Interviewer: The target is the SEL1-like repeat protein from Francisella tularensis.

Target sequence: MALSAEIDNTEAMFFLGKSYLASNQPYYVETNQKKAFYWLNKAAQNGNIEAMKLICDNNLYSKYKD

Starting minibinder: MSEEEKELEKKIEKIFRRIKKIFGKLVKKGLLTTKVAKYYRTASLAYAYLMSSDEKHLELQEFVKAMFKNILDKLKKIYKEHKASQ

Predicted structure:
Amino acid sequence: MALSAEIDNTEAMFFLGKSYLASNQPYYVETNQKKAFYWLNKAAQNGNIEAMKLICDNNLYSKYKD
Amino acid sequence: MSEEEKELEKKIEKIFRRIKKIFGKLVKKGLLTTKVAKYYRTASLAYAYLMSSDEKHLELQEFVKAMFKNILDKLKKIYKEHKASQ
């Protein structure tokens, strides 16, 4: 089912974005936050509200919307 | 809530009403595709979250506004392309 497969991809996007946020490597902090925003934003645009919460709680939209 | 937040909330509500309207037009035309359904579901879930959230702030409002503008533009394009093909 196309909608069901799309939901599975959305959860993968969420977990990937969340994984980049969990990185505590100071050398890569900005790059990891940009990658986190990219994937969390894709998940949020597909209806994942937890991704939207993470974007806003971490101020990723204001930092990386451009 | 600040005056800026109040104004932004009004704008978001207005855009959501426009999304509902174009969605209804698409349904009446038999254009309730998976993509159209997903856009409307996404907007509906985001709107419900925004309106129920005690943590409303400009970051969330700006994100939702941008999302809704994009969704509205996509739905209007689908409708316009259908009209052009008739």

Designer: Every structure and every change in binding here comes from prediction, not measurement.

Interviewer: The first step is L45T/E55V/E59Y/V64I. How does it fare?

Designer: It is a large predicted loss, so the starting design remains the parent. There, the binder's Glu59, in helix 3, hydrogen-bonds to the backbone of target Tyr61 and to both backbone and side chain of Ser62. Binder Leu45 rests against target Ile49, Val64 grazes target Met52, and Glu55, in a loop, has no steady partner. The mutant cannot be placed reliably on the target. Losing Glu59's bonds is a plausible cause, but the mutations come together and none can be singled out.

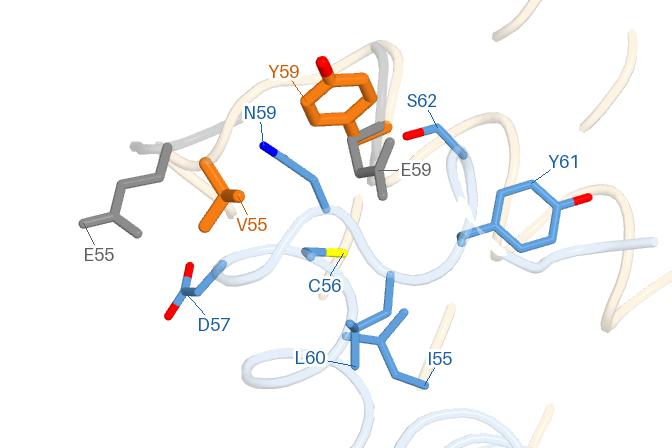
E59Y and E55V near target Asn59, Tyr61 and Ser62, with old side chains gray, new ones orange and target residues blue. In every panel, a dashed line is a polar contact in that particular model; the description keeps to bonds found in a majority of the models.

Interviewer: What about A66F, in helix 3?

Designer: That is expected to help, and it becomes the parent. Alanine only brushes target Tyr61, whereas phenylalanine lies against it, probably covering more of the aromatic ring. Nearby, binder Phe63 adds contact with target Asn41 and Cys56, and binder Met67 with target Ala44.

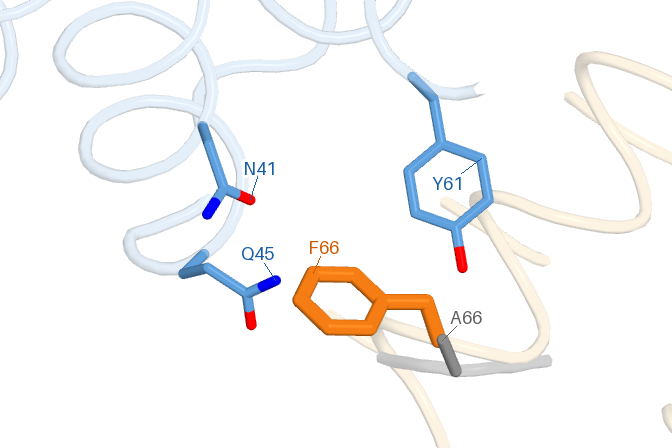
A66F with target Asn41, Gln45 and Tyr61.

Interviewer: Next is F63L, on the same helix.

Designer: The predicted loss is large. In the parent, Phe63 sits among target Asn41, Ala44, Met52, Ile55, Cys56 and Tyr61, a mostly nonpolar pocket. With leucine, no dependable binding arrangement emerges. Leucine is hydrophobic too, but smaller and branched, so it probably cannot fill the space as a flat ring does.

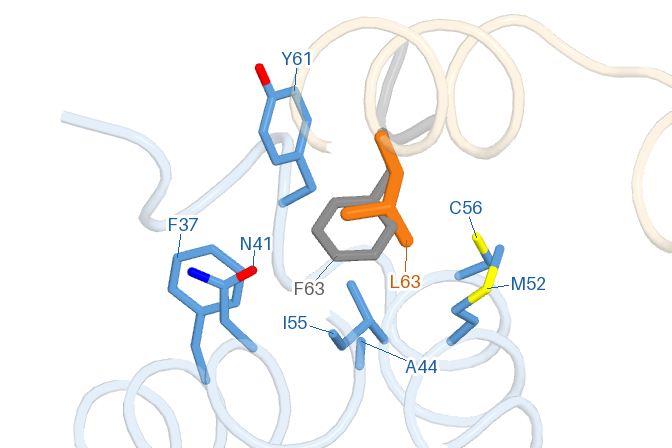
F63L among target Phe37, Ala44, Met52, Ile55 and Tyr61.

Interviewer: And F63M?

Designer: It is also expected to hurt badly, and Phe63 stays. Methionine is longer and more flexible than leucine, yet the binder's placement is again uncertain. Together the variants suggest that this pocket needs the ring's size and shape as well as its hydrophobicity.

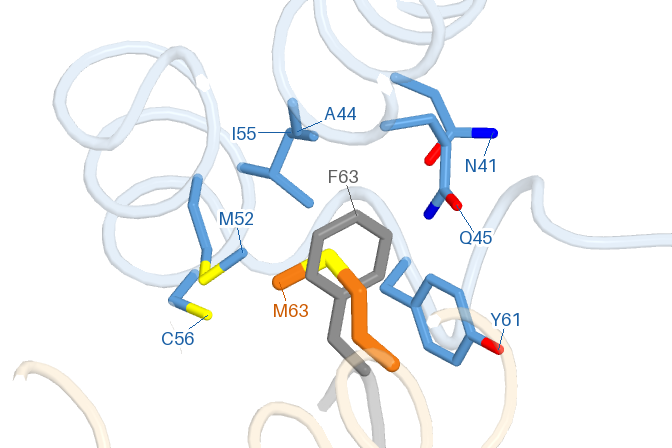
F63M among target Ala44, Met52, Ile55, Cys56 and Tyr61.

Interviewer: What does A46W do in helix 2?

Designer: It brings a large predicted loss and is dropped. The parent's Ala46 puts its methyl group against target Met52, while the tryptophan version has no trustworthy placement. I infer that the binder's helix lies too close to the target here to admit such a bulky side chain.

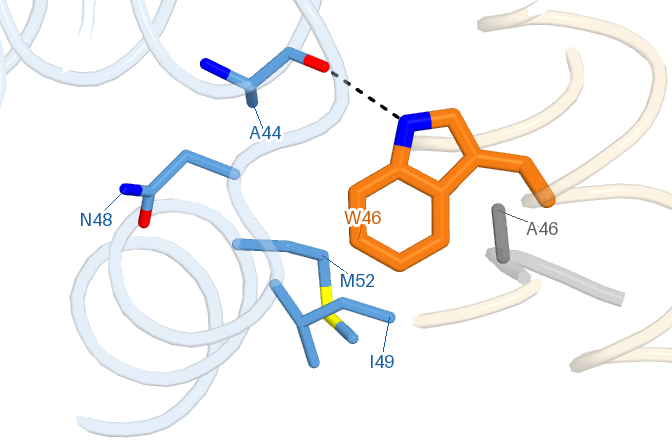
A46W beside target Ala44, Ile49 and Met52.

Interviewer: Back in helix 3, how does M67H turn out?

Designer: This is expected to hurt a great deal, so the parent stands. Met67 lies across target Ala44, Gln45 and Met52, and with histidine the model settles on no convincing complex. A rigid, polar ring probably suits that largely nonpolar patch poorly.

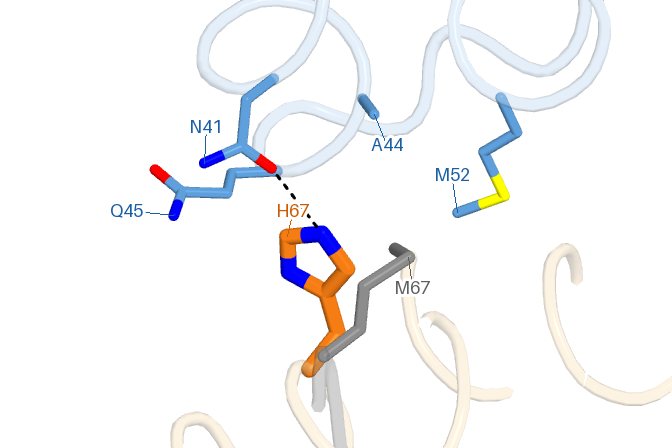
M67H near target Ala44, Gln45 and Met52.

Interviewer: Then comes E59M, with no other mutation.

Designer: The result is a large predicted loss. Glutamate touches target Cys56 and Asn59 while hydrogen-bonding to Tyr61 and Ser62. Methionine keeps only the Asn59 contact, and binder Phe63 loses target Cys56. Binder Thr42 gains a bond to the backbone of target Gln45, apparently too little to compensate. Methionine has the reach, but lacks the oxygens for glutamate's bonds.

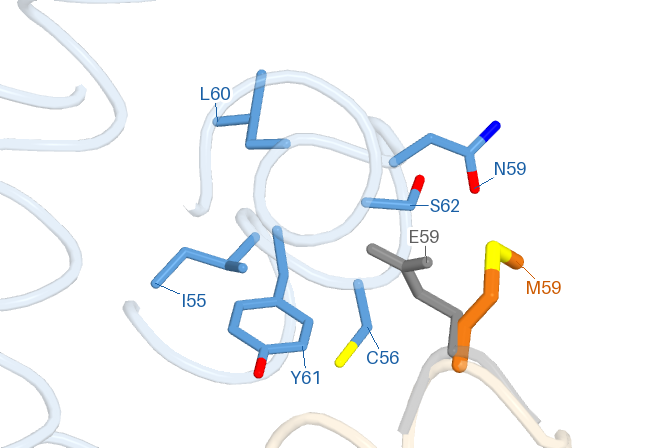
E59M with target Cys56, Asn59, Tyr61 and Ser62.

Interviewer: What happens with E59S?

Designer: Serine is expected to hurt severely as well. It just skims target Cys56 and Asn59, the bonds to Tyr61 and Ser62 disappear, and binder Ala46 loses contact with target Met52. A hydroxyl can hydrogen-bond, but this one is probably held too near the binder's backbone to reach those partners.

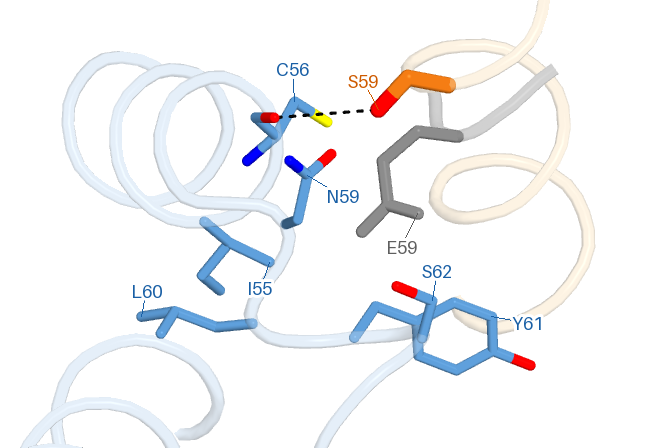
E59S with target Cys56, Asn59, Tyr61 and Ser62.

Interviewer: And E59Q, which swaps the acid for an amide?

Designer: Another large predicted loss, so Glu59 stays. Glutamine touches and hydrogen-bonds to target Asn59, giving up Tyr61 and Ser62. Farther away, binder Thr34 loses target Leu3, and binder Lys38 loses its salt bridge to target Glu6. Since glutamine has nearly glutamate's shape, the charged carboxylate seems to matter: both its oxygens can accept bonds from backbone NH groups and hydroxyls.

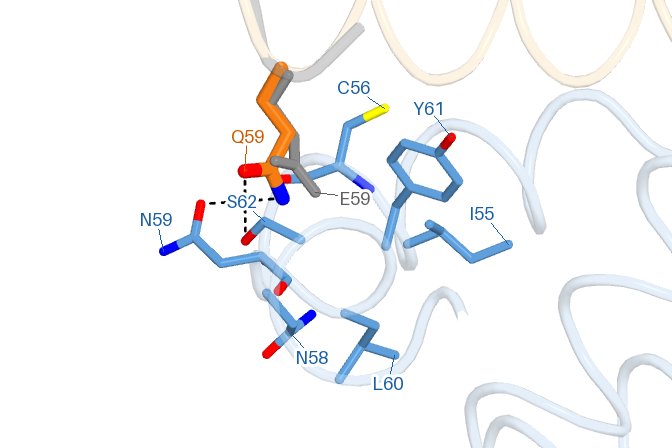
E59Q with target Asn59, Tyr61 and Ser62.

Interviewer: How about L45K, in helix 2?

Designer: That gives a predicted gain and is carried forward. Leucine simply rests against target Ile49. Lysine keeps that contact and adds a hydrogen bond to the backbone of target Gly47, although binder Thr34 parts from target Leu3. Lysine likely does double duty, its carbon chain covering the isoleucine while its amino group reaches a carbonyl.

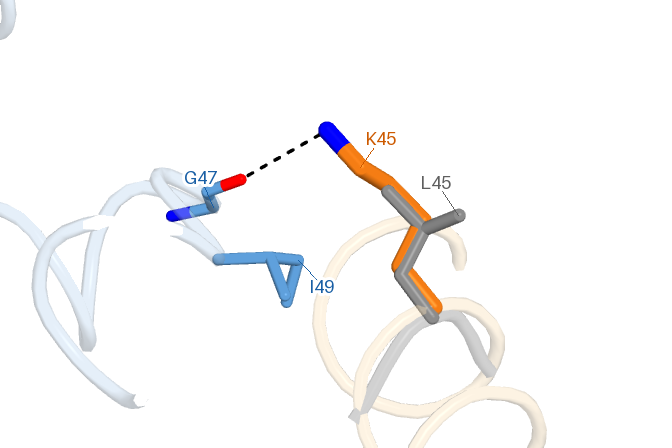
L45K with target Gly47 and Ile49.

Interviewer: What comes of K35R, earlier in that helix?

Designer: The prediction hardly moves, and the parent keeps lysine. Neither side chain has a steady target contact, and the positive charge is preserved, so the interface has little to respond to.

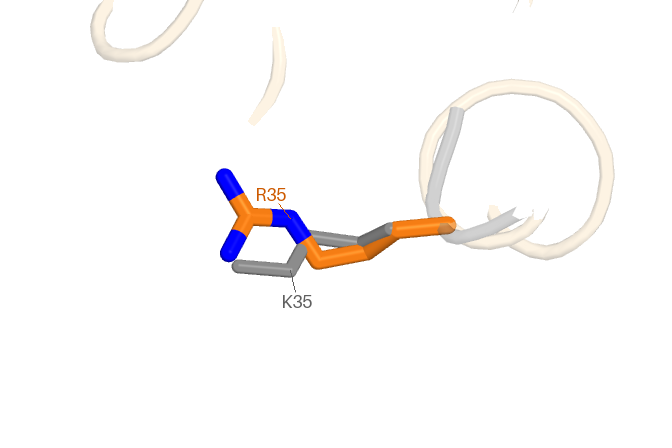
K35R, with no target residue close enough to draw.

Interviewer: The next step is E59N.

Designer: It is expected to hurt, though less than the earlier replacements there, and it is not kept. The binder's new asparagine hydrogen-bonds to the target's Asn59, but loses glutamate's hold on target Cys56, Tyr61 and Ser62. It has neither the length nor the charge. The contacts don't explain why it suffers less than glutamine, and the parent has changed in between.

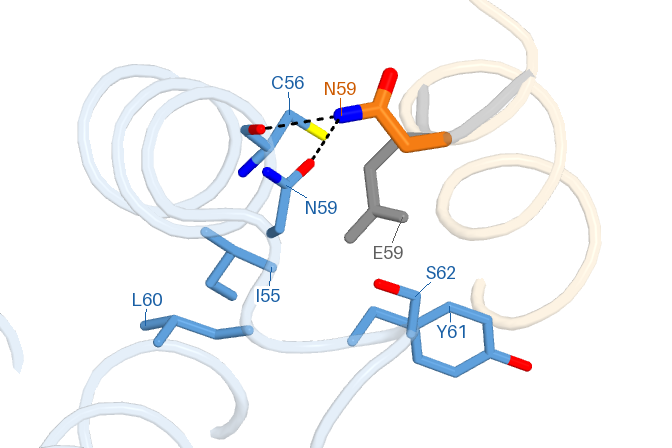
E59N with target Cys56, Asn59, Tyr61 and Ser62.

Interviewer: What does M67V do?

Designer: It is predicted to be about neutral, so Met67 remains. In this parent, methionine touches target Ala44 and Met52, whereas valine touches Gln45 instead. Set beside the histidine result, this suggests the position accepts nonpolar side chains of different lengths more readily than a polar ring.

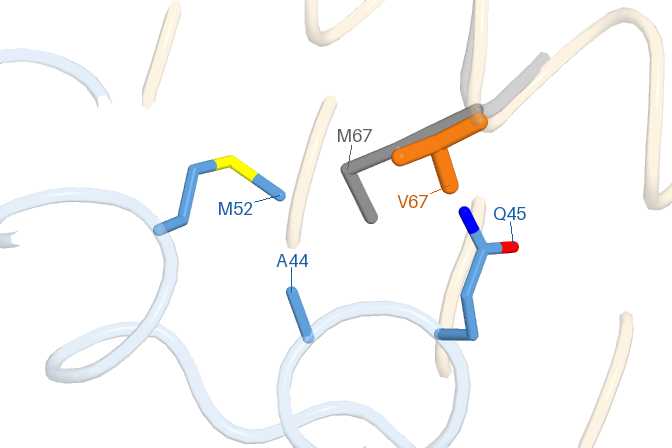
M67V near target Ala44, Gln45 and Met52.

Interviewer: How does T34P/K35R/I71Q/K74R fare?

Designer: The set yields a predicted gain and becomes the parent. In helix 3, Ile71 and Lys74 have no steady target partners, but the new Gln71 hydrogen-bonds to target Gln45, and Arg74 to its backbone. Binder Thr42 and Asn70 also settle against Gln45, while binder Lys38 loses some contact with target Asn46. Positions 34 and 35, in helix 2, have no steady contact before or after. The polar network around Gln45 is an appealing explanation, but only K35R has a step of its own, with no clear effect, so no single mutation earns the credit.

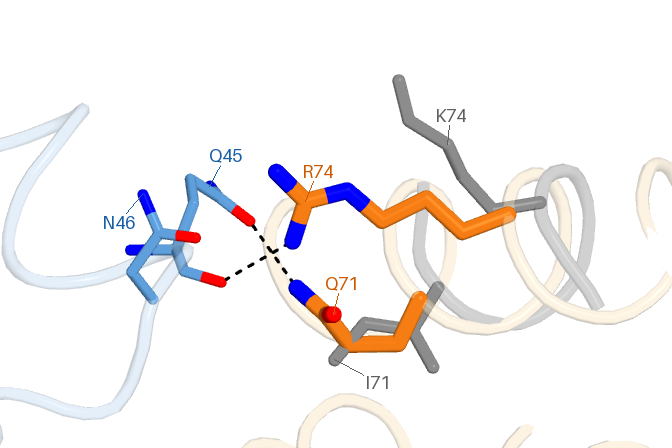
K74R and I71Q with target Gln45 and Asn46.

Interviewer: And K38H, in helix 2?

Designer: Predicted binding is essentially unchanged, and Lys38 stays. Lysine's hydrogen bond to target Asn46 gives way to a histidine contact with target Leu3. Binder Arg35 gains a salt bridge to target Glu6, while binder Thr42 loses its contact with target Gln45 and its bond to the Gly47 backbone. These exchanges may roughly cancel.

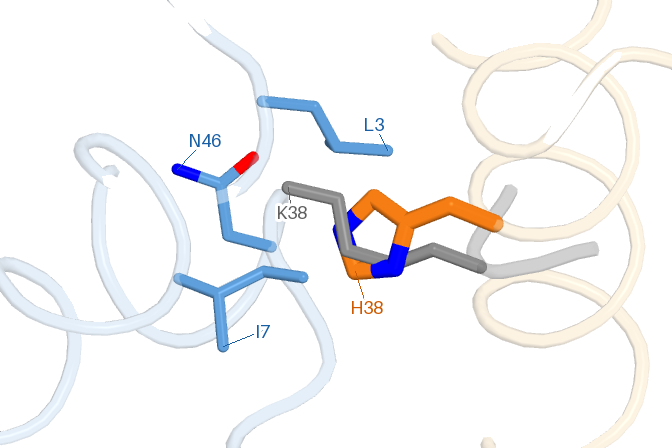
K38H with target Leu3, Ile7 and Asn46.

Interviewer: What about S44V, on the same helix?

Designer: It makes no real difference to the prediction and is left out. Although it neighbors the binder's Lys45, neither serine nor valine steadily touches the target. Adjacent residues in a helix point in different directions, so the extra nonpolar surface probably finds nothing on the target to cover.

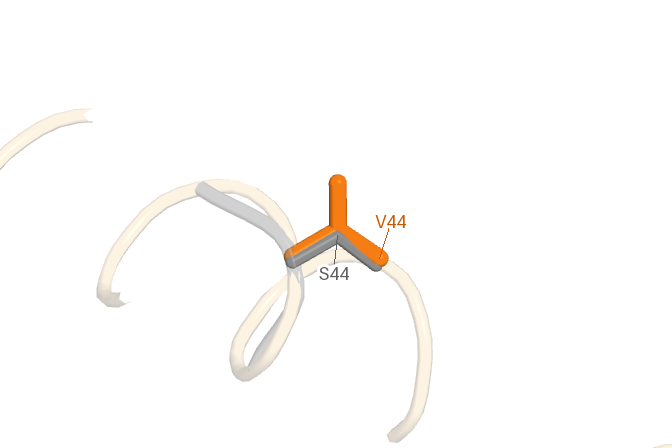
S44V, with no target residue close enough to draw.

Interviewer: Now E59S is applied to the current parent. What is the outcome?

Designer: Once more, a large predicted loss. Glutamate still bonds to target Tyr61 and Ser62 in this parent, and with serine the binder has no reliable placement. The contacts added around target Gly47 and Gln45 apparently cannot stand in for that anchor, so Glu59 is retained.

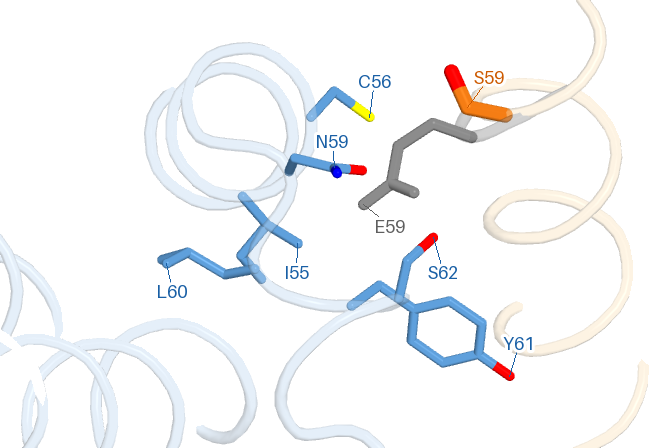
E59S on the current parent, with target Asn59, Tyr61 and Ser62.

Interviewer: What does G24K do in helix 1?

Designer: Neither a gain nor a loss is predicted, and the parent is unchanged. Lysine generally favors a helix more than glycine does, but neither makes steady contact with the target here, and any benefit to the fold does not show in the outcome.

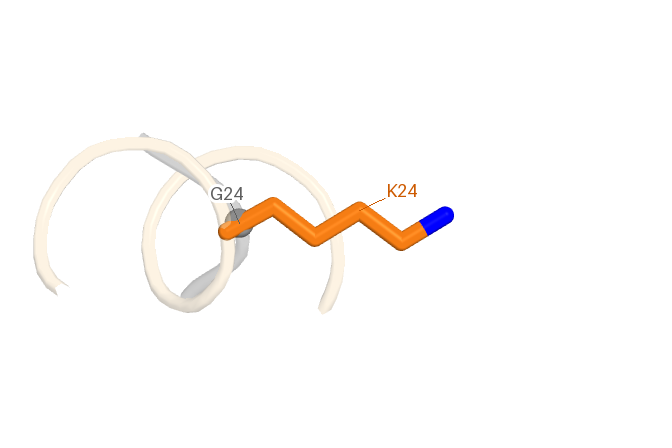
G24K, with no target residue close enough to draw.

Interviewer: And E4K, near the start of that helix?

Designer: It comes out about level in the prediction and is not adopted. The charge reverses, but neither residue engages the target, and the position is probably too remote for that to matter.

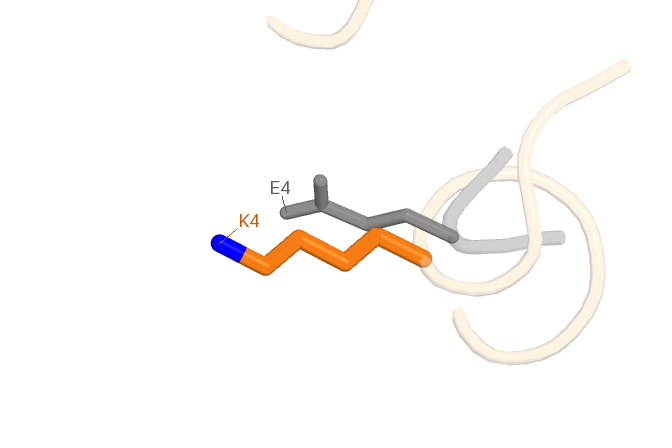
E4K, with no target residue close enough to draw.

Interviewer: Which design is best overall?

Designer: The one carrying T34P/K35R/L45K/A66F/I71Q/K74R. It shows a large predicted gain over the start, and its interface is modelled with confidence.

Final sequence: MSEEEKELEKKIEKIFRRIKKIFGKLVKKGLLTPRVAKYYRTASKAYAYLMSSDEKHLELQEFVKFMFKNQLDRLKKIYKEHKASQ

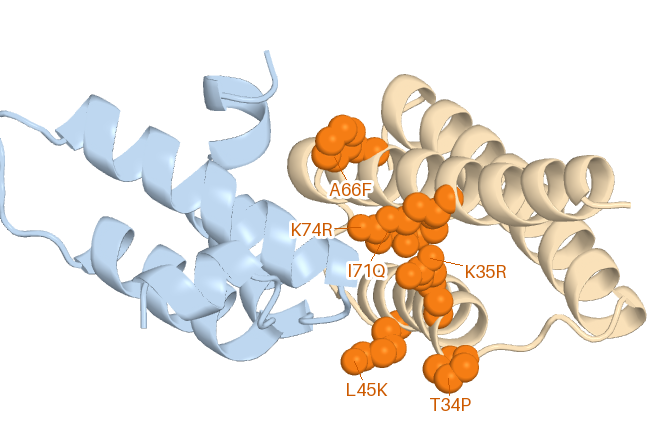
The final complex, with the target pale blue, the binder pale orange and side chains that differ from the start as orange spheres.

Interviewer: So what does this target want from a binder?

Designer: The predictions favor two anchors on the binder's helix 3. One is phenylalanine at 63, filling the pocket lined by target Ala44, Met52, Ile55, Cys56 and Tyr61. The other is glutamate at 59, with the reach and charge to hydrogen-bond to target Tyr61 and Ser62. Around them, they favor an aromatic ring at 66 against target Tyr61 and a nonpolar side chain, methionine or valine, at 67.

On helix 2, they favor a small residue at 46 against target Met52, and lysine at 45 to cover target Ile49 while bonding to the Gly47 backbone. Binder Thr42 and Tyr49 also line the interface, but no step tests them. Long polar side chains at 71 and 74 appear to suit target Gln45, though the evidence comes only from a combined step.

The changes to avoid, going by the predictions, are leucine or methionine at 63, a neutral or shortened side chain at 59, tryptophan's bulk at 46 and histidine at 67. Single mutations at positions that do not touch the target are expected to do little.